Researcher: The target is a putative GTP cyclohydrolase 1 type 2 from bacteria.

Target sequence: MDTQGTAAACMLVFYVPAAQAEAVKAAVFAAGAGRIGAYDCCCWQTTGNGQFRPLEGSRPYLGTQGRVEHVEEVRVEMVCRPECIEAVVAALRRAHPYETPAYAYWPVGGVSE

Starting binder sequence: SLEELRETLRVIFAVLEALEALGEKDLEKKAKETVKEYNLDISEELLEEFIRLYVESPEGREIMEKIFQ

The predicted pose of the binder on its target:
Amino acid sequence: MDTQGTAAACMLVFYVPAAQAEAVKAAVFAAGAGRIGAYDCCCWQTTGNGQFRPLEGSRPYLGTQGRVEHVEEVRVEMVCRPECIEAVVAALRRAHPYETPAYAYWPVGGVSE
Amino acid sequence: SLEELRETLRVIFAVLEALEALGEKDLEKKAKETVKEYNLDISEELLEEFIRLYVESPEGREIMEKIFQ
Repeated sequence: MDTQGTAAACMLVFYVPAAQAEAVKAAVFAAGAGRIGAYDCCCWQTTGNGQFRPLEGSRPYLGTQGRVEHVEEVRVEMVCRPECIEAVVAALRRAHPYETPAYAYWPVGGVSE
Repeated sequence: SLEELRETLRVIFAVLEALEALGEKDLEKKAKETVKEYNLDISEELLEEFIRLYVESPEGREIMEKIFQ
């Protein structure tokens, strides 16, 4: 939300296995995410442990249906212009190794320019 | 391995789609720059053929969409 009540940016967060983090970032940056003023490829990330249990009907990249899988993941966080978010999410979903990637975005203010 | 190549091609497909959606005029140049910058493991010959199929072959693009769904 900017000073006019319209969001000036979105915050995008996604989670990805550590081995694929750089490649997936390439796709979302190509779609326009991570631009702050005269800088691009801007993000912050941290390594952690994710988990999930694939259910009936899933086609998991990792793990076995019915078993909780634990995986080293990177949580990637970046700013994205609202007009780019649709293309960025499409790029994320295409590039991500999981059929159902974990991600979220929400409007934010106060982004440097 | 074949699985590693498949994942690399998935990312390259996503990059090509993203660049096209933004109206990039030189998809080949920009896609090659991205592959180099992120050290994606693919031969230049295969990369060039993949890009050519994306740009010039509607049938090729349709297959890519199904494979990387």

Structures and outcomes alike are computed: they reflect how good the interface is predicted to be, and no experiment backs them.

The first mutant carries two substitutions in the binder's helix 1: phenylalanine in place of Ala14, which touches the target's Arg94 and Ala95, and serine in place of Leu22, which rests on the target's Ala31. How does it compare with the starting design, our first baseline?

Modeller: It ranks far lower, so the baseline is unchanged. Neither new side chain is placed reliably in the model, so there are no new contacts to interpret. One plausible reading is that phenylalanine is too bulky for a spot filled by alanine, while serine gives up leucine's greasy surface beside an alanine. The two changes came together, so the drop can't be assigned to either.

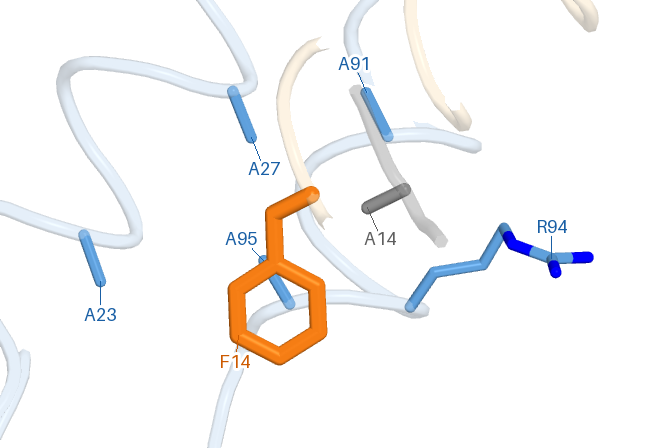
Phenylalanine in place of the binder's Ala14, with the old side chain in gray, the new one in orange and target residues including Arg94 and Ala95 in blue. In every panel, a dashed line is a polar contact in that particular model; the discussion ignores those that don't recur across predictions.

Researcher: Next is helix 2 of the binder. Tyr38 lies against the target's Glu22 and Ala26. What does phenylalanine in place of Tyr38 do?

Modeller: Predicted affinity increases, and this mutant becomes the baseline, with Phe38 carried forward. The new ring still touches Ala26, lets go of Glu22, and reaches the target's Phe29 and Cys41. The substitution removes only a hydroxyl, so the likely reason is that a purely nonpolar ring suits these mostly nonpolar neighbours better.

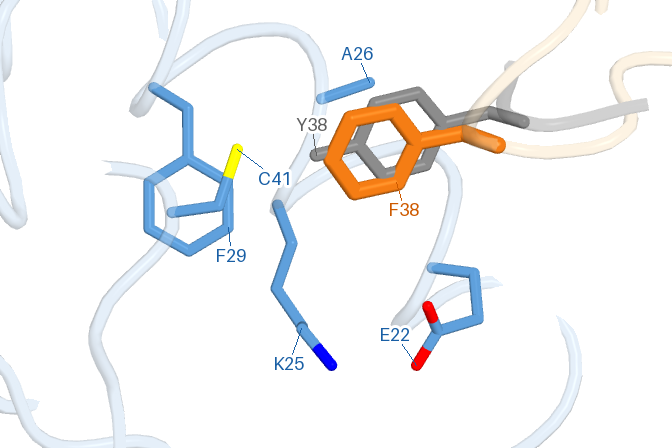
Phenylalanine in place of the binder's Tyr38, near the target's Glu22, Ala26, Phe29 and Cys41.

Researcher: In the new baseline, Glu65 on the binder's helix 4 forms a salt bridge with the target's Arg94. Suppose arginine stands in place of Glu65?

Modeller: That mutant ranks lower, and the baseline stays. Arg65 has no lasting contact with the target. The backbone hydrogen bond from the binder's Phe68 to Arg94 disappears too, although the binder's Glu17 now also lies against Arg94. The probable cause is charge: a negative partner for Arg94 has been replaced by a second positive group.

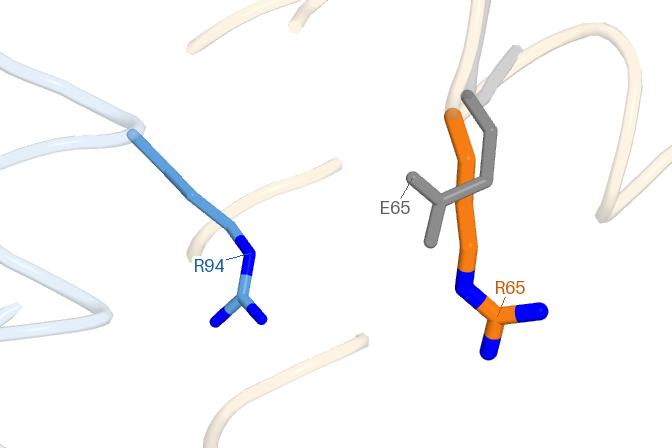
Arginine in place of the binder's Glu65, near the target's Arg94.

Researcher: Back to position 38, where Phe38 now touches the target's Ala26, Phe29 and Cys41. How does arginine in place of Phe38 fare?

Modeller: Much worse: the mutant ranks far lower and is not kept. The model gives no dependable position for Arg38, so its contacts can't be read. I would infer that a charged side chain is a poor substitute for a nonpolar ring in this largely greasy spot.

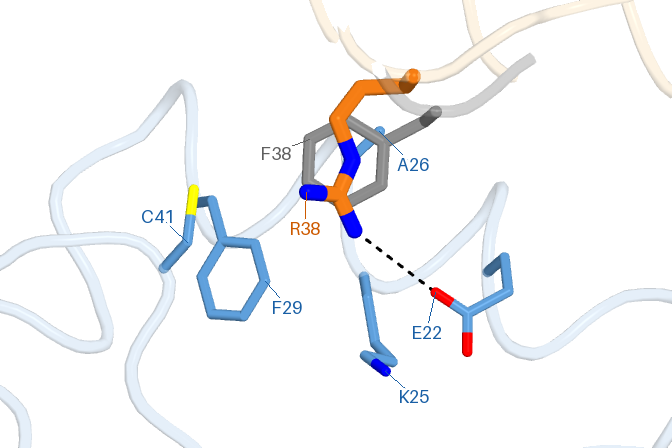
Arginine in place of the binder's Phe38, near the target's Ala26, Phe29 and Cys41.

Researcher: Phe68, on helix 4, bonds to the target's Arg94 through its backbone rather than its side chain. What follows from arginine in place of Phe68?

Modeller: Predicted affinity decreases sharply, and the baseline holds. The new side chain does find partners: it hydrogen-bonds to the backbone of the target's Arg93 and lies along Arg94. That second contact sets two positive charges close together, which probably counts against it. The backbone bond to Arg94 is lost, as is the contact between the binder's Phe13 and Arg94, while the binder's Val11 and Glu17 pick up contacts with Ala95 and Arg94 respectively.

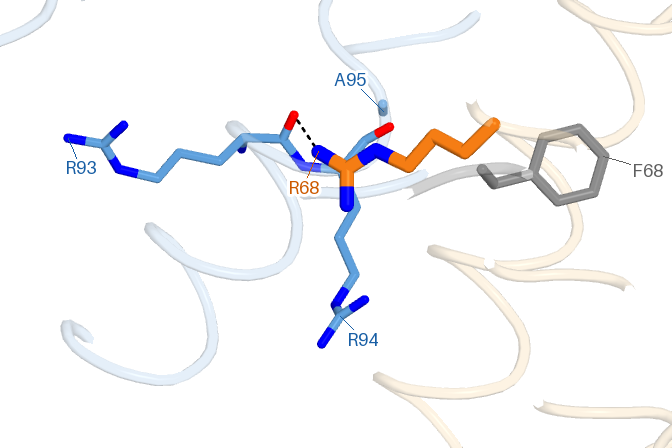
Arginine in place of the binder's Phe68, near the target's Arg93 and Arg94.

Researcher: Ala18 sits in the middle of helix 1, against the target's Ala30 and Ala31. Would valine in place of Ala18 change the ranking?

Modeller: Yes, it ranks far lower, and Ala18 remains in the baseline. Valine's position at the interface is not predicted with confidence. Since it is greasy like alanine but larger, the simplest inference is a lack of room at this point.

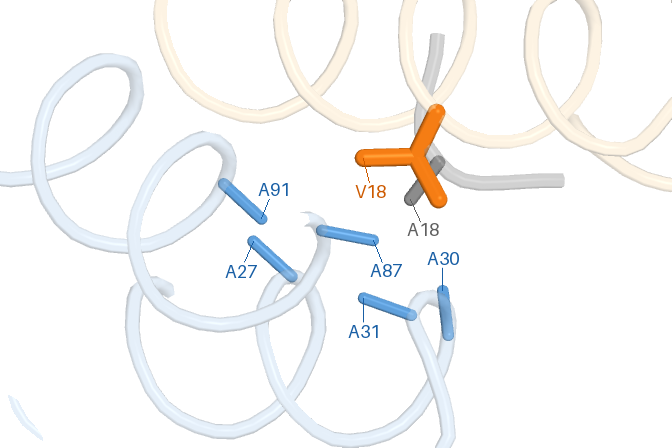
Valine in place of the binder's Ala18, near the target's Ala30 and Ala31.

Researcher: Consider leucine in place of Phe38, then. It keeps the position nonpolar but gives up the aromatic ring that touches the target's Ala26, Phe29 and Cys41.

Modeller: The mutant ranks far lower, so Phe38 stays. Leu38 touches the target's Glu22, Ala23 and Ala26 but no longer reaches Phe29 or Cys41. Elsewhere, the binder's Arg10 loses Arg94 and its Leu40 loses Ala23, while Glu17 gains a contact with Arg94. Being greasy does not seem to be enough here; the flat aromatic ring probably matters as well.

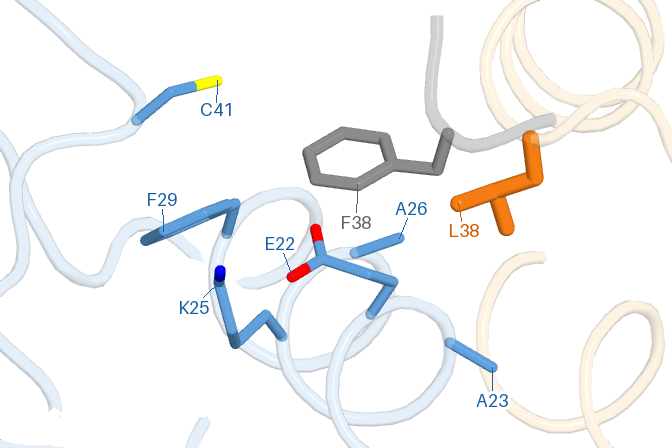
Leucine in place of the binder's Phe38, near the target's Ala26, Phe29 and Cys41.

Researcher: Leu19, on helix 1, rests on the target's Ala30. What about tyrosine in place of Leu19?

Modeller: This one ranks higher and becomes the baseline, which now carries Tyr19 along with Phe38. Tyr19 touches the same residue, Ala30, and no other contact is seen to change. The contacts therefore don't explain the gain.

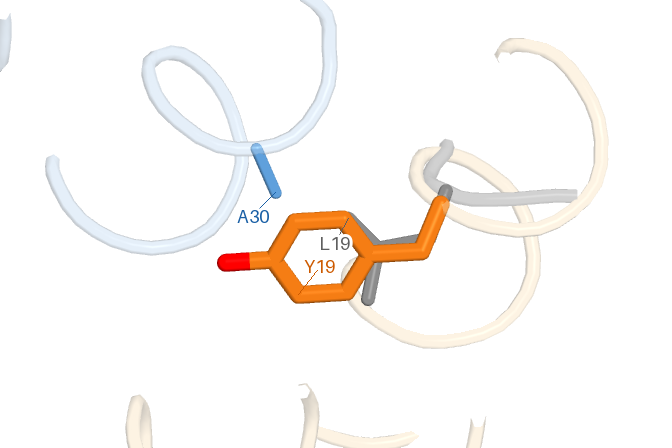
Tyrosine in place of the binder's Leu19, near the target's Ala30.

Researcher: Now a pair on helix 1: leucine in place of Ala14, which touches the target's Arg94 and Ala95, and valine in place of Leu22, which touches Ala31.

Modeller: Predicted affinity decreases by a wide margin, and neither substitution is kept. Leu14 still meets Arg94 and Ala95, but Val22 has no steady contact with the target. The binder's Glu7 loses Tyr61, and its Arg10 loses both Arg94 and Ala95. Val15 and Phe38 do gain contacts, with Ala30 and Glu22. Extra bulk at 14 may disturb the neighbouring contacts, and valine is shorter than leucine at 22, but the pair doesn't show which matters more.

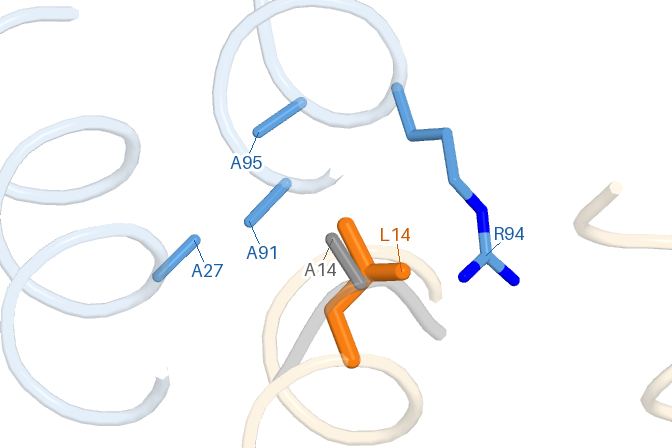
Leucine in place of the binder's Ala14, near the target's Ala91, Arg94 and Ala95.

Researcher: Position 22 can be taken alone. How does the mutant with glutamine in place of Leu22, the residue touching the target's Ala31, rank?

Modeller: About level with the baseline, which is left as it was. Gln22 keeps the contact with Ala31, and its side chain adds a hydrogen bond to the backbone of the target's Ala30. That polar contact may roughly offset the loss of leucine's greasy surface.

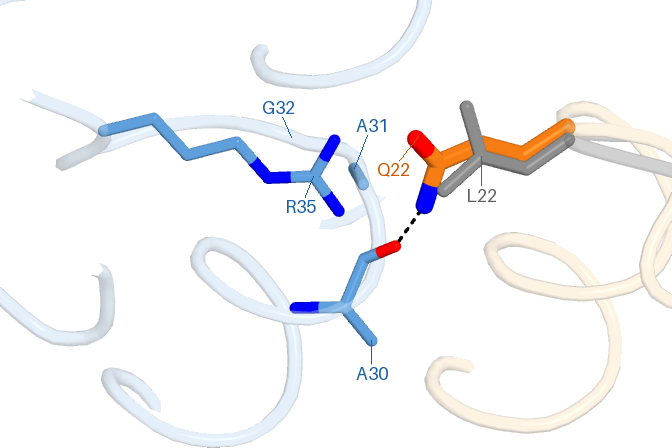
Glutamine in place of the binder's Leu22, near the target's Ala30 and Ala31.

Researcher: With Tyr19 now in place, what does tyrosine in place of Phe38 do? The phenylalanine touches the target's Ala26, Phe29 and Cys41.

Modeller: The mutant ranks lower, so phenylalanine is retained. Tyr38 keeps Ala26 but loses Phe29 and Cys41. This reverses the earlier substitution at 38, and the two comparisons agree. The added hydroxyl is again the likely culprit, being polar in a mostly nonpolar setting.

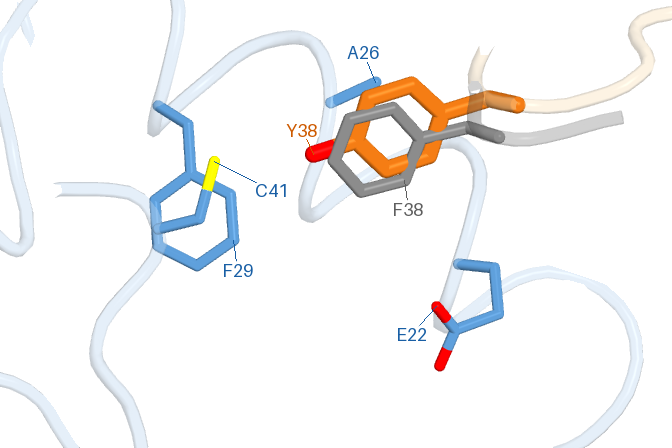
Tyrosine in place of the binder's Phe38, near the target's Ala26, Phe29 and Cys41.

Researcher: Arg10, nearer the start of helix 1, lies along the target's Arg94 and Ala95. Does phenylalanine in place of Arg10 work there?

Modeller: Not according to the predictions: it ranks far lower, and Arg10 stays. Phe10 makes only marginal contact with Arg94. The binder's Ala14 loses Ala95 and its Leu22 loses Ala31, despite a new hydrogen bond from Glu7 to the target's Tyr61 and a new contact between Val15 and Ala30. Phenylalanine is shorter and stiffer than arginine, which may be why it covers less of the target here.

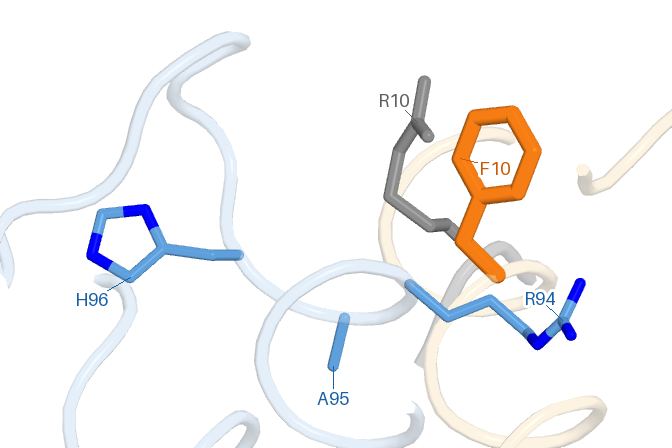
Phenylalanine in place of the binder's Arg10, near the target's Arg94 and Ala95.

Researcher: Then a single substitution at 14: methionine, long and flexible, in place of Ala14 beside the target's Arg94 and Ala95.

Modeller: It ranks far lower, and the baseline keeps alanine. Met14 holds on to Arg94 and Ala95 and even adds the target's Ala91. Phe38 also gains Glu22 and Lys25. Against that, the binder loses three contacts: Glu7 with Tyr61, Arg10 with Ala95, and Phe13 with Arg94. The larger side chain probably makes its own contacts at its neighbours' expense.

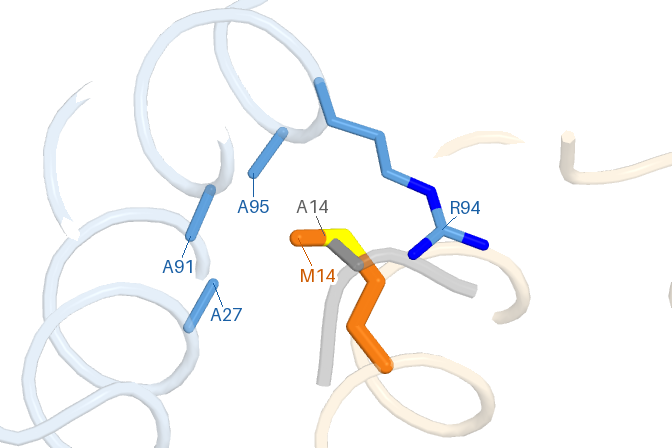
Methionine in place of the binder's Ala14, near the target's Ala91, Arg94 and Ala95.

Researcher: And tyrosine in place of Ala14, at the same contact with Arg94 and Ala95?

Modeller: Predicted affinity again decreases greatly, and Ala14 is kept. The model can't settle where Tyr14 goes, so there are no contacts to weigh. Size is the likeliest problem, as tyrosine is far larger than alanine.

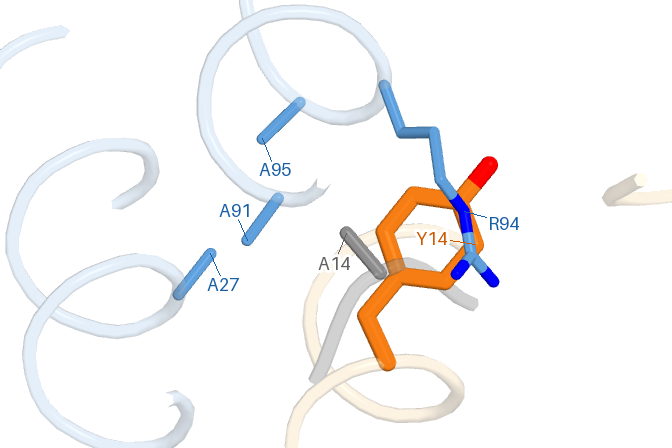
Tyrosine in place of the binder's Ala14, near the target's Arg94 and Ala95.

Researcher: Another helix 1 pair: isoleucine in place of Val15, which touches the target's Ala27, and glycine in place of Ala18, which touches Ala30 and Ala31.

Modeller: The double mutant ranks higher and is the new baseline, now carrying Ile15, Gly18, Tyr19 and Phe38. Ile15 touches Ala26, Ala27 and Ala30, while Gly18 only grazes Ala30 and Ala31. Tyr19 gains a backbone-to-backbone hydrogen bond with Ala30, Leu22 reaches the target's Gly32, and Phe38 touches Glu22. Some contacts go: Glu7 with Tyr61, and both Arg10 and Ala14 with Ala95. A larger greasy residue at 15 and a smaller one at 18 may together let the helix sit better, but the gain belongs to the pair.

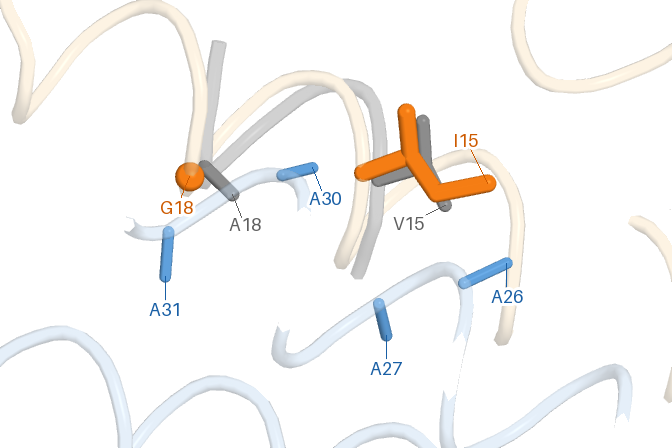
Isoleucine in place of the binder's Val15 and glycine in place of its Ala18, near the target's Ala26, Ala27, Ala30 and Ala31.

Researcher: From that baseline, take histidine in place of Gly18, which lightly touches Ala30 and Ala31, plus glutamate in place of Leu22, which touches Ala31 and Gly32.

Modeller: This mutant ranks far lower, so both original residues stay. Neither new side chain has a trustworthy position. Histidine is bulky for a place where valine also fares badly, and glutamate puts a charge where leucine met nonpolar residues. Either could be responsible, and the pair doesn't separate them.

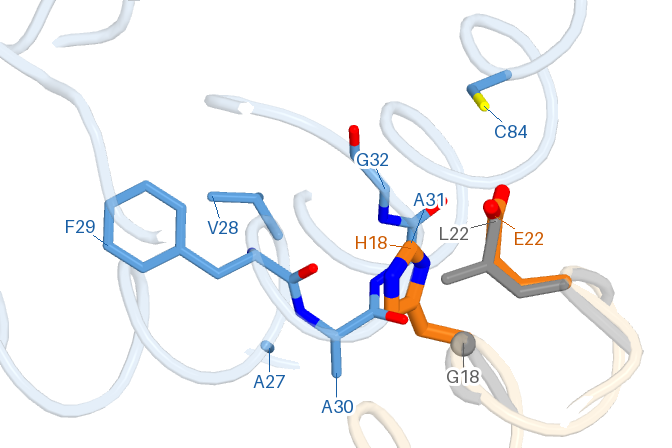
Histidine in place of the binder's Gly18 and glutamate in place of its Leu22, laid onto the earlier design's pose near the target's Ala30, Ala31 and Gly32.

Researcher: What of valine in place of Leu22, which touches Ala31 and Gly32, together with tryptophan in place of Gln69, the binder's final residue, which only skims Arg94?

Modeller: The mutant ranks lower, and the baseline is unchanged. Val22 keeps Ala31 but loses Gly32, as might be expected of a shorter side chain. Trp69 lies against Arg94, yet Arg10 loses its contact with that same arginine, and so does the backbone of Phe68. Glu7 gains a hydrogen bond to Tyr61. How much each substitution contributes is unclear.

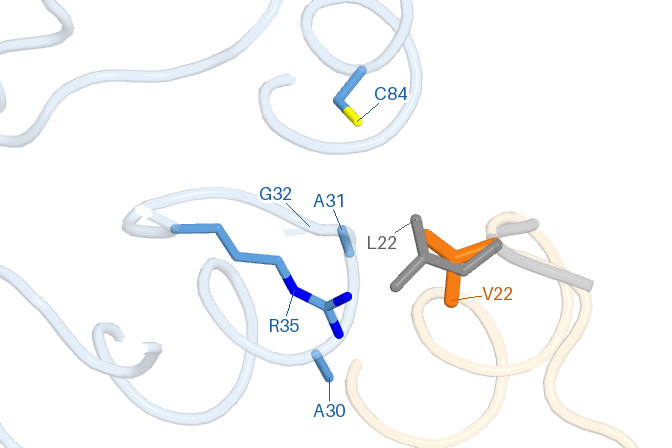
Valine in place of the binder's Leu22, near the target's Ala30, Ala31 and Gly32.

Researcher: Which design stands as the overall best?

Modeller: The baseline with Ile15, Gly18, Tyr19 and Phe38. It ranks far higher than the starting design, and its interface is predicted with confidence.

Final binder sequence: SLEELRETLRVIFAILEGYEALGEKDLEKKAKETVKEFNLDISEELLEEFIRLYVESPEGREIMEKIFQ

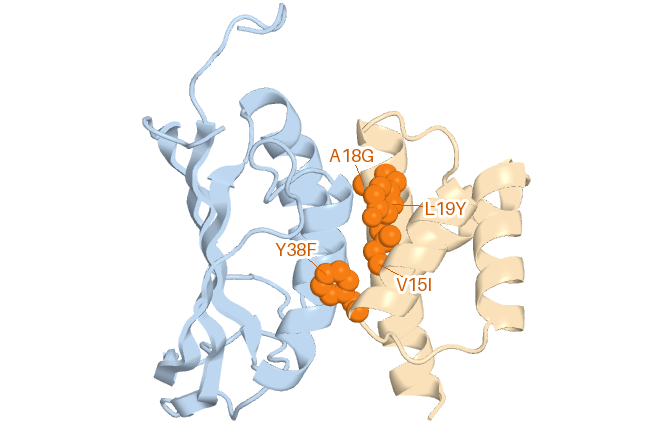
The whole final complex, with the target in pale blue, the binder in pale orange and the side chains that differ from the start as orange spheres.

Researcher: So what does this target want from a binder?

Modeller: The predictions favor a binder whose helix 1 lies close along the target's alanine-rich helices, with a nonpolar aromatic anchor on helix 2.

That anchor is position 38. Phenylalanine outranks tyrosine, leucine and arginine there, and it is the only one seen touching the target's Phe29 and Cys41.

On helix 1, position 14 should stay small. Methionine and tyrosine each do badly alone, and phenylalanine and leucine do badly within pairs. Position 18 also calls for something small: valine fails alone, histidine fails in a pair, and glycine appears in a pair that ranks higher. Isoleucine at 15 belongs to that same pair, so its own share is unknown. Tyrosine is favored over leucine at 19, for reasons the contacts don't show.

Position 22 suits leucine, with glutamine about as good. Serine, valine and glutamate appear only in mutants that rank lower, always alongside another change, so the case against them is weaker.

Around the target's Arg94, the predictions favor negative charge and an intact backbone contact from Phe68. Glu17 forms a salt bridge with Arg94 in the final model, though no substitution tests it. Arginine fares worse than the native residue at both 65 and 68. Positive charge is not ruled out everywhere nearby, since Arg10 lies along Arg94 and outranks phenylalanine.

What to avoid, then, is bulk at 14 and 18, polar or charged groups at 38, and new positive charge at 65 or 68. A new contact is not a gain in itself: Met14 and Arg68 both add some, and both mutants rank far lower.